The target was a bacterial phosphopantetheine-binding protein.

Target sequence: MDPRFTDLLRPFLKHAGPGEPAITPDTDLRRLGVDSMQAIELLFTIEDTFGISLPDEELNDTTFATAGSLWRVIAAQLPGEVTA

Starting binder sequence: SITLFEAALRQAYDLLREALEESDDEEIAEEVFEEVVSKLRRILERYYFEDPMDREVLRRFLRDLDDVPELKRELEEIIEEIERERRNQ

All structures and binding effects described here were predicted by computation, and none was measured.

## Design 1: Q11F

Binder Q11, in helix 1, lay against target D35, S36 and M37, hydrogen bonding to D35 and to the backbone of S36 and M37. The Q11F variant was predicted to be a weaker binder than the starting design, which remained the parent sequence, the best so far and the basis for the next mutation.

The variant could not be placed on the target with confidence, so its contacts were unknown. A phenylalanine side chain cannot replace an amide's hydrogen bonds, and their loss was the likely cost.

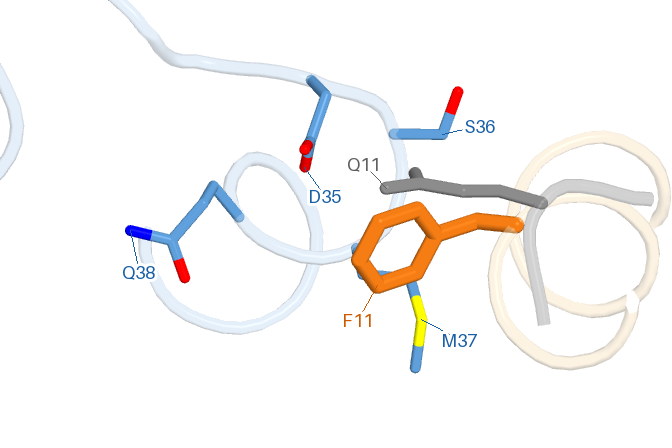
Q11F overlaid on the parent's pose near target D35, S36 and M37, with the old side chain gray, the new one orange and target residues blue. Only one of the repeated predictions is pictured each time, with dashes for its possible hydrogen bonds; the description keeps to bonds found in a majority of the models.

## Design 2: Q11V

Q11V put a small, branched side chain in place of the same glutamine, which had reached target D35, S36 and M37. Carrying Q11V, the binder was impaired in predicted binding relative to the parent sequence, and the mutation was dropped.

Again no reliable bound arrangement emerged. Since a large and a small hydrophobic residue both fared poorly, missing polar groups seemed a better explanation than size.

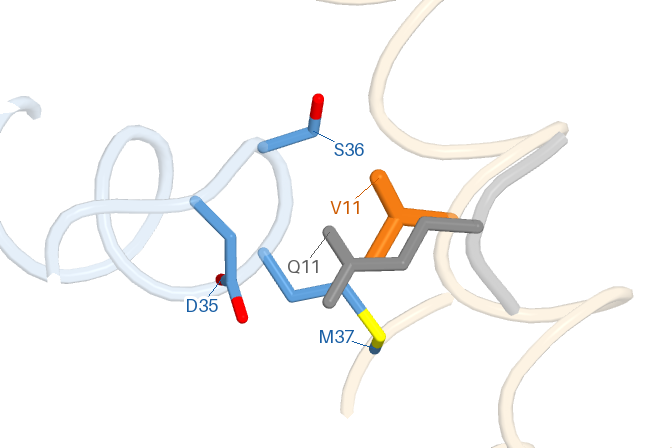
Q11V superimposed on the parent's pose, beside target D35, S36 and M37.

## Design 3: R46L

Binder R46, in helix 2, rested on target F44 and formed a salt bridge with target E47. R46L in the binder was expected to lower affinity for the target, so arginine stayed.

How this variant sat on the target was uncertain. Leucine has neither the reach, the flat end group nor the polarity of arginine, and any of these might have mattered beside an aromatic ring and an acid.

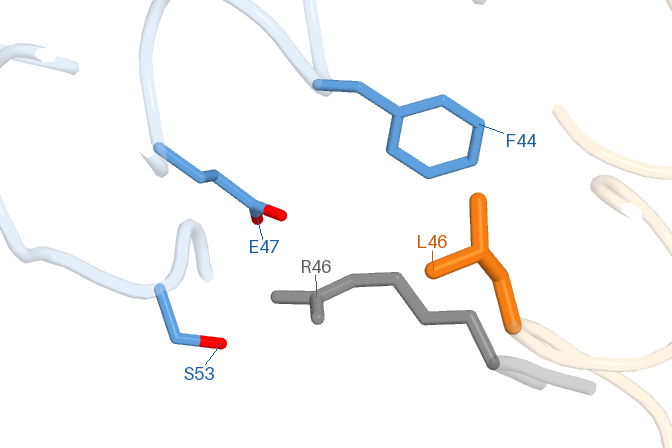
R46L laid over the parent's pose, with target F44, E47 and S53.

## Design 4: L4A

Binder L4, in helix 1, nestled among target A39, I40, L59 and F64, while its backbone hydrogen bonded to that of L59. In the prediction, L4A seemed to hurt binding, and the parent sequence was retained.

The modelled complex was too uncertain to show new contacts. Alanine can still make a backbone hydrogen bond, so the probable fault was that its methyl group left this hydrophobic pocket largely empty.

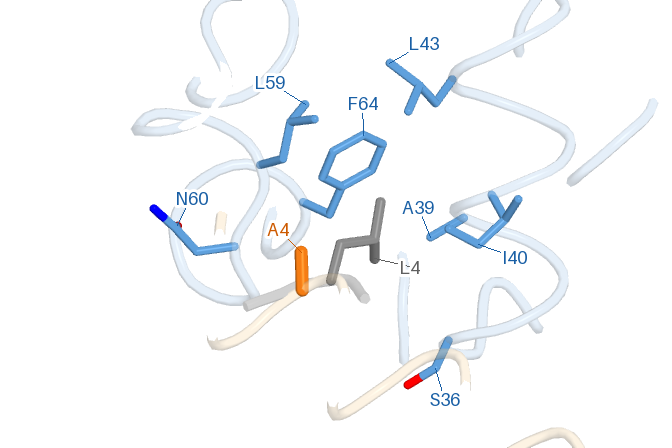
L4A placed on the parent's pose, among target A39, I40, L59 and F64.

## Design 5: R42K

Binder R42, in helix 2, paired with the charge of target E41 and leaned on target F44. The R42K variant, set against the parent sequence, was computed to be a roughly equivalent binder and was not adopted.

Lysine preserved the salt bridge to E41 but gave up the packing on F44. That contact therefore appeared dispensable, at least while the charge pair remained.

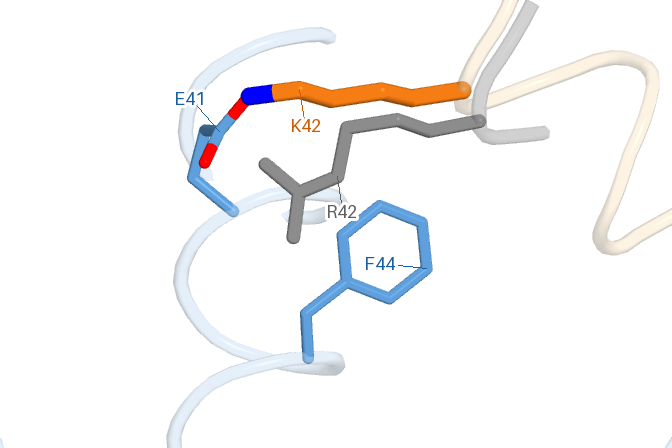
R42K shown with target E41 and F44.

## Design 6: R42V

R42V removed the positive charge from the same position, where arginine had touched target E41 and F44. With this mutation the binder was about unchanged in modelled binding, and the parent sequence stood.

Valine lost the salt bridge but packed against F44, which binder Y47 now also touched. Either the added packing made up for the charge pair, or that pair had contributed little, as is common for salt bridges exposed to water.

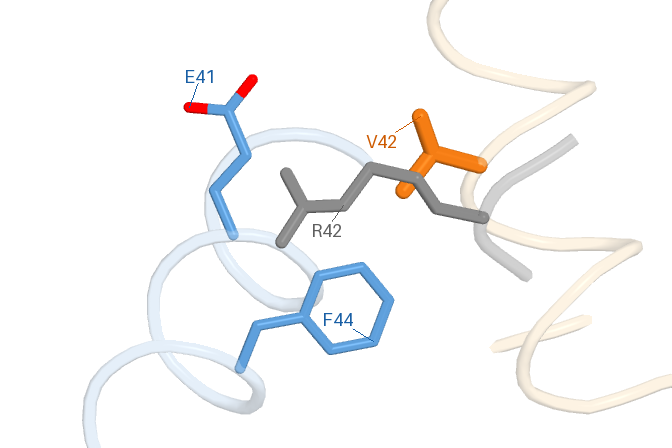
R42V alongside target E41 and F44.

## Design 7: D51S

Binder D51 sat in a loop, its negative charge close to that of target D56. D51S was expected to raise affinity for the target, and this design became the parent sequence.

Serine only grazed D56, and elsewhere binder L4 picked up a contact with target N60. The likeliest reason for the gain was relief of repulsion between neighbouring acids. Removing an unfavourable interaction can help even when the replacement makes little contact of its own.

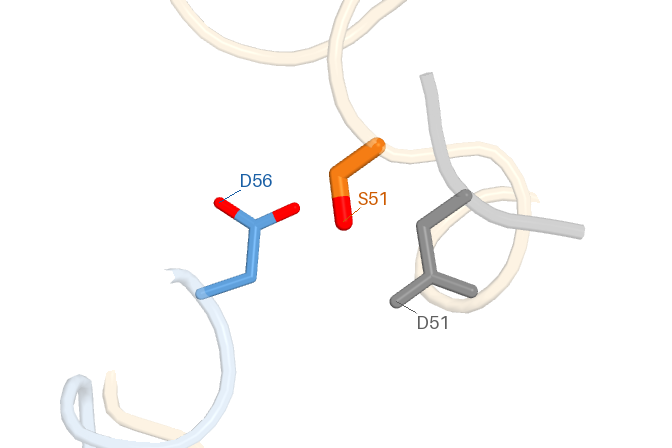
D51S near target D56.

## Design 8: K39Y

In the new parent sequence, binder K39 on helix 2 lay against target M37 and made a salt bridge with target E41. K39Y seemed to help predicted binding and was carried forward with D51S.

Tyrosine packed against M37 and E41 and hydrogen bonded to the M37 backbone. Binder A8, A12 and L15 also gained contact with M37, while binder L4, Q11 and Y47 lost packing on target N60, S36 and L59, respectively. Enclosing the hydrophobic methionine while bonding to its backbone plausibly outweighed these losses and that of the salt bridge.

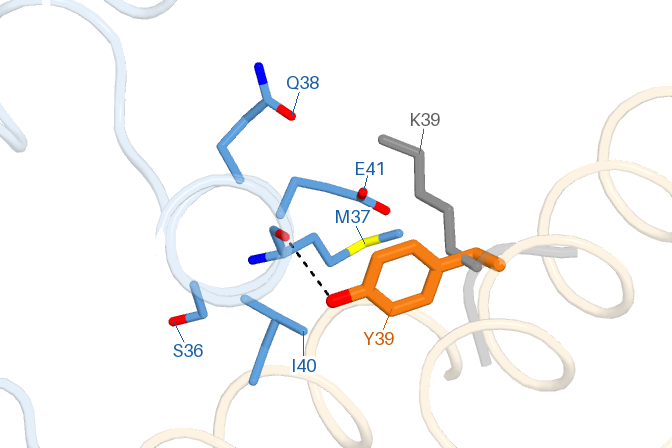
K39Y with target M37, I40 and E41.

## Design 9: E50R

Binder E50, at the end of helix 2, had no lasting contact with the target. The E50R variant was predicted to be a stronger binder than the parent sequence and took its place.

Arginine formed salt bridges with target E47 and D56, hydrogen bonded to the backbone of target L54 and touched target L59. The charge reversal probably helped because it replaced an idle acid with a long, positive side chain able to reach an acidic patch.

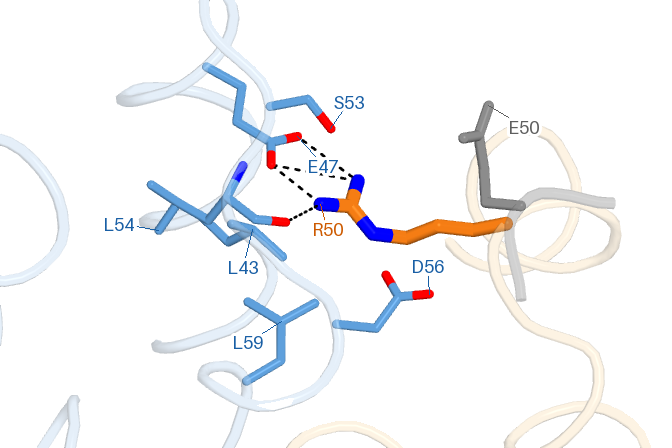
E50R amid target E47, L54, D56 and L59.

## Design 10: T3N

Binder T3, in the loop before helix 1, only brushed target L59 and N60. Carrying T3N, the binder was improved in computed binding, and the mutation joined the parent sequence.

Asparagine itself made just a glancing contact with L59. Nearby, however, binder S1 came to rest on target N60, and the backbone of binder I2 gained hydrogen bonds to target D61. The benefit may thus have been indirect, with asparagine permitting a backbone shape that brought the N-terminus against this target loop.

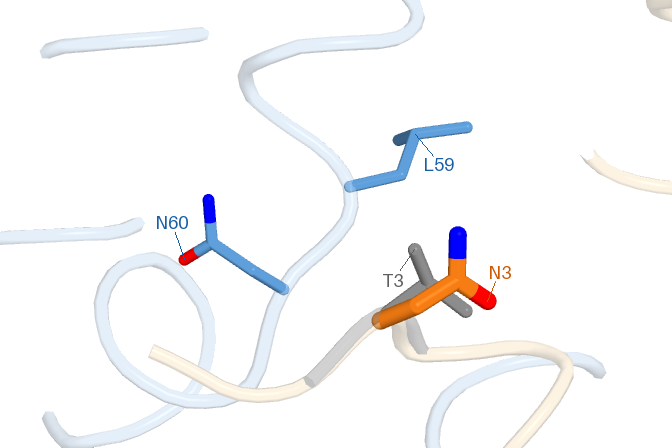
T3N next to target L59 and N60.

## Design 11: I28E

Binder I28, in helix 2, made no persistent contact with the target. I28E was expected to leave affinity essentially intact, and it was not kept.

Glutamate found no target partner either. Even a swap from hydrophobic to charged apparently counted for little this far from the interface.

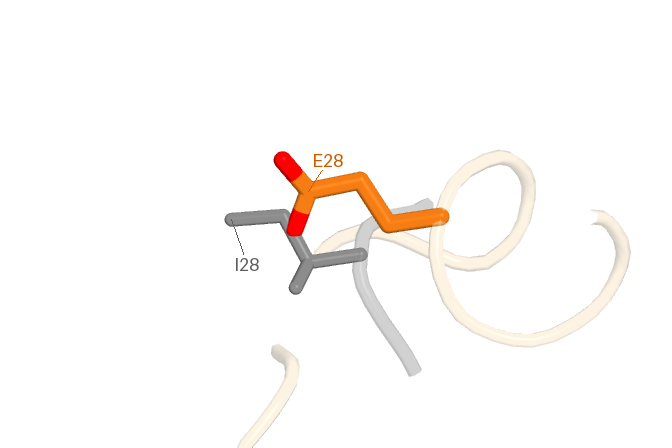
I28E, with no target residue near enough to be drawn.

## Design 12: Q11F

Q11F was next made in the parent sequence bearing T3N/K39Y/E50R/D51S. Here binder Q11 packed against target D35 and M37 and still hydrogen bonded to D35 and the backbone of S36 and M37. The mutation seemed to hurt modelled binding, and glutamine was retained.

This time the contacts could be read. Phenylalanine lay against D35, S36 and M37 but made none of the hydrogen bonds. Binder L4 gained contact with target N60, whereas binder I2 lost packing on target D61, and binder A8 on target S36 and M37. Packing alone appeared unable to replace the amide, even in an improved interface.

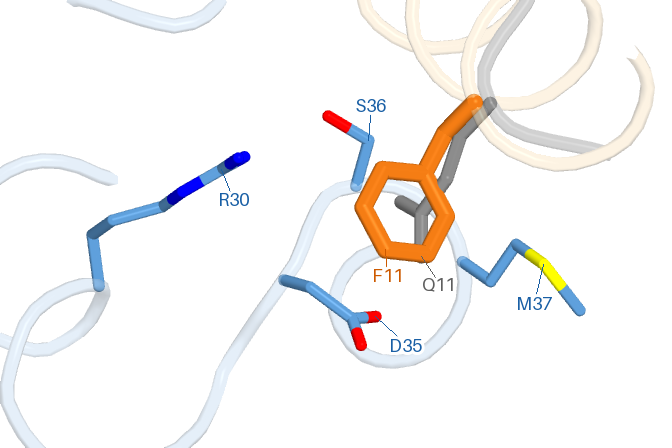
Q11F with target R30, D35, S36 and M37.

## Design 13: R42K

In the current parent sequence, binder R42 met the target only through its salt bridge with E41. The R42K variant was predicted to bind about equally well, so the parent sequence did not change.

Lysine made the same salt bridge. Together with the earlier lysine and valine designs, this suggested a tolerant position with no special need for arginine.

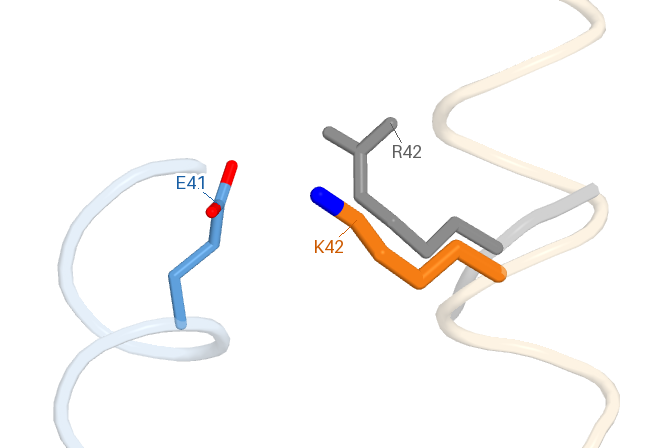
R42K beside target E41.

## Design 14: D54L

Binder D54, in helix 3, had no stable contact with the target. Carrying D54L, the binder was improved in predicted binding, and this design became the parent sequence.

Leucine did not engage the target either. Elsewhere, binder F5 gained packing on target I40 and L59, and binder Q11 on target S36, while binder A8 lost contact with target S36 and M37, and binder Y39 with target E41. These mixed shifts did not clearly explain the result. Less negative charge facing an acidic target, or a change in how the binder's helices settled, might have contributed.

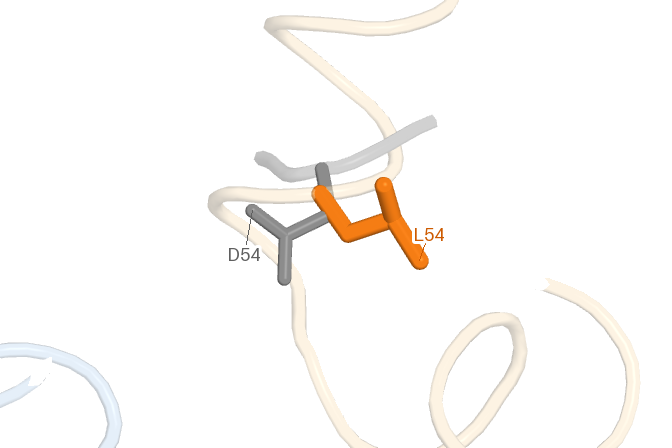
D54L, with no target residue within drawing range.

## Design 15: I43V

Binder I43, in helix 2, rested against target I40. I43V was expected to leave affinity about where it was, and isoleucine stayed.

The shorter valine only skimmed target I40 and F44, but binder A8 regained contact with target M37, and binder Y39 with target E41. Small adjustments may have absorbed the loss of a single carbon.

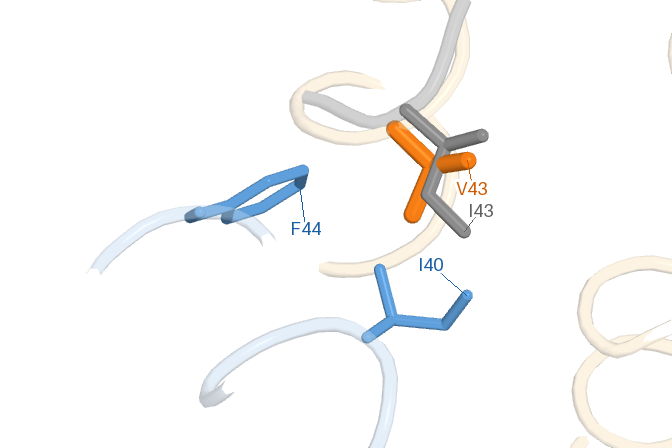
I43V near target I40 and F44.

## Design 16: R46Y

Binder R46 now lay on target F44 and formed salt bridges with target E47 and D48. R46Y seemed not to matter for computed binding and was not carried forward.

Tyrosine kept the contact with F44 and lost the salt bridges, so positive charge appeared not to be essential here. A long side chain with a flat face for F44 might have been what arginine and tyrosine offered and leucine lacked. Leucine had been tried in an earlier parent sequence, however, which made that comparison tentative.

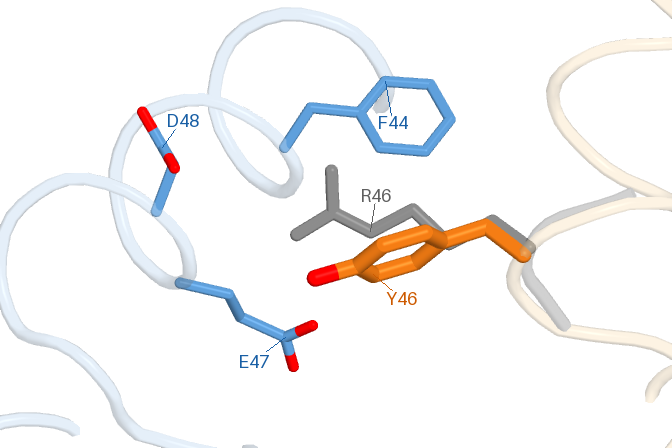
R46Y with target F44, E47 and D48.

## What the predictions favoured

The best design overall was design 14, carrying T3N/K39Y/E50R/D51S/D54L. It was predicted to bind far better than the starting design, with a confidently modelled interface.

Final binder sequence: SINLFEAALRQAYDLLREALEESDDEEIAEEVFEEVVSYLRRILERYYFRSPMLREVLRRFLRDLDDVPELKRELEEIIEEIERERRNQ

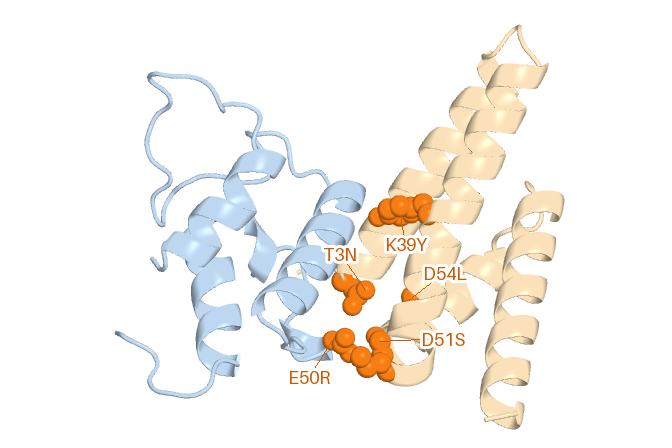
The whole final complex, with the target pale blue, the binder pale orange and the side chains of T3N/K39Y/E50R/D51S/D54L as orange spheres.

On binder helix 1, the predictions favoured a sizeable hydrophobic side chain at position 4, where leucine filled the pocket of target A39, I40, L59 and F64. They also favoured a hydrogen-bonding one at position 11, where glutamine engaged target D35 and the backbone of S36 and M37. On helix 2, they preferred tyrosine to lysine at position 39, probably because it both covered target M37 and bonded to its backbone.

Near the target's acidic E47 and D56, they favoured arginine at binder position 50 and a small, neutral serine at 51. Binder position 46 accepted arginine or tyrosine over target F44. Asparagine at binder position 3 and leucine at 54 seemed to help indirectly, while positions 28, 42 and 43 tolerated the substitutions tried.

The predictions argued against shrinking binder L4 to alanine, making position 11 hydrophobic, placing leucine at 46, and leaving acidic side chains at 50, 51 or 54.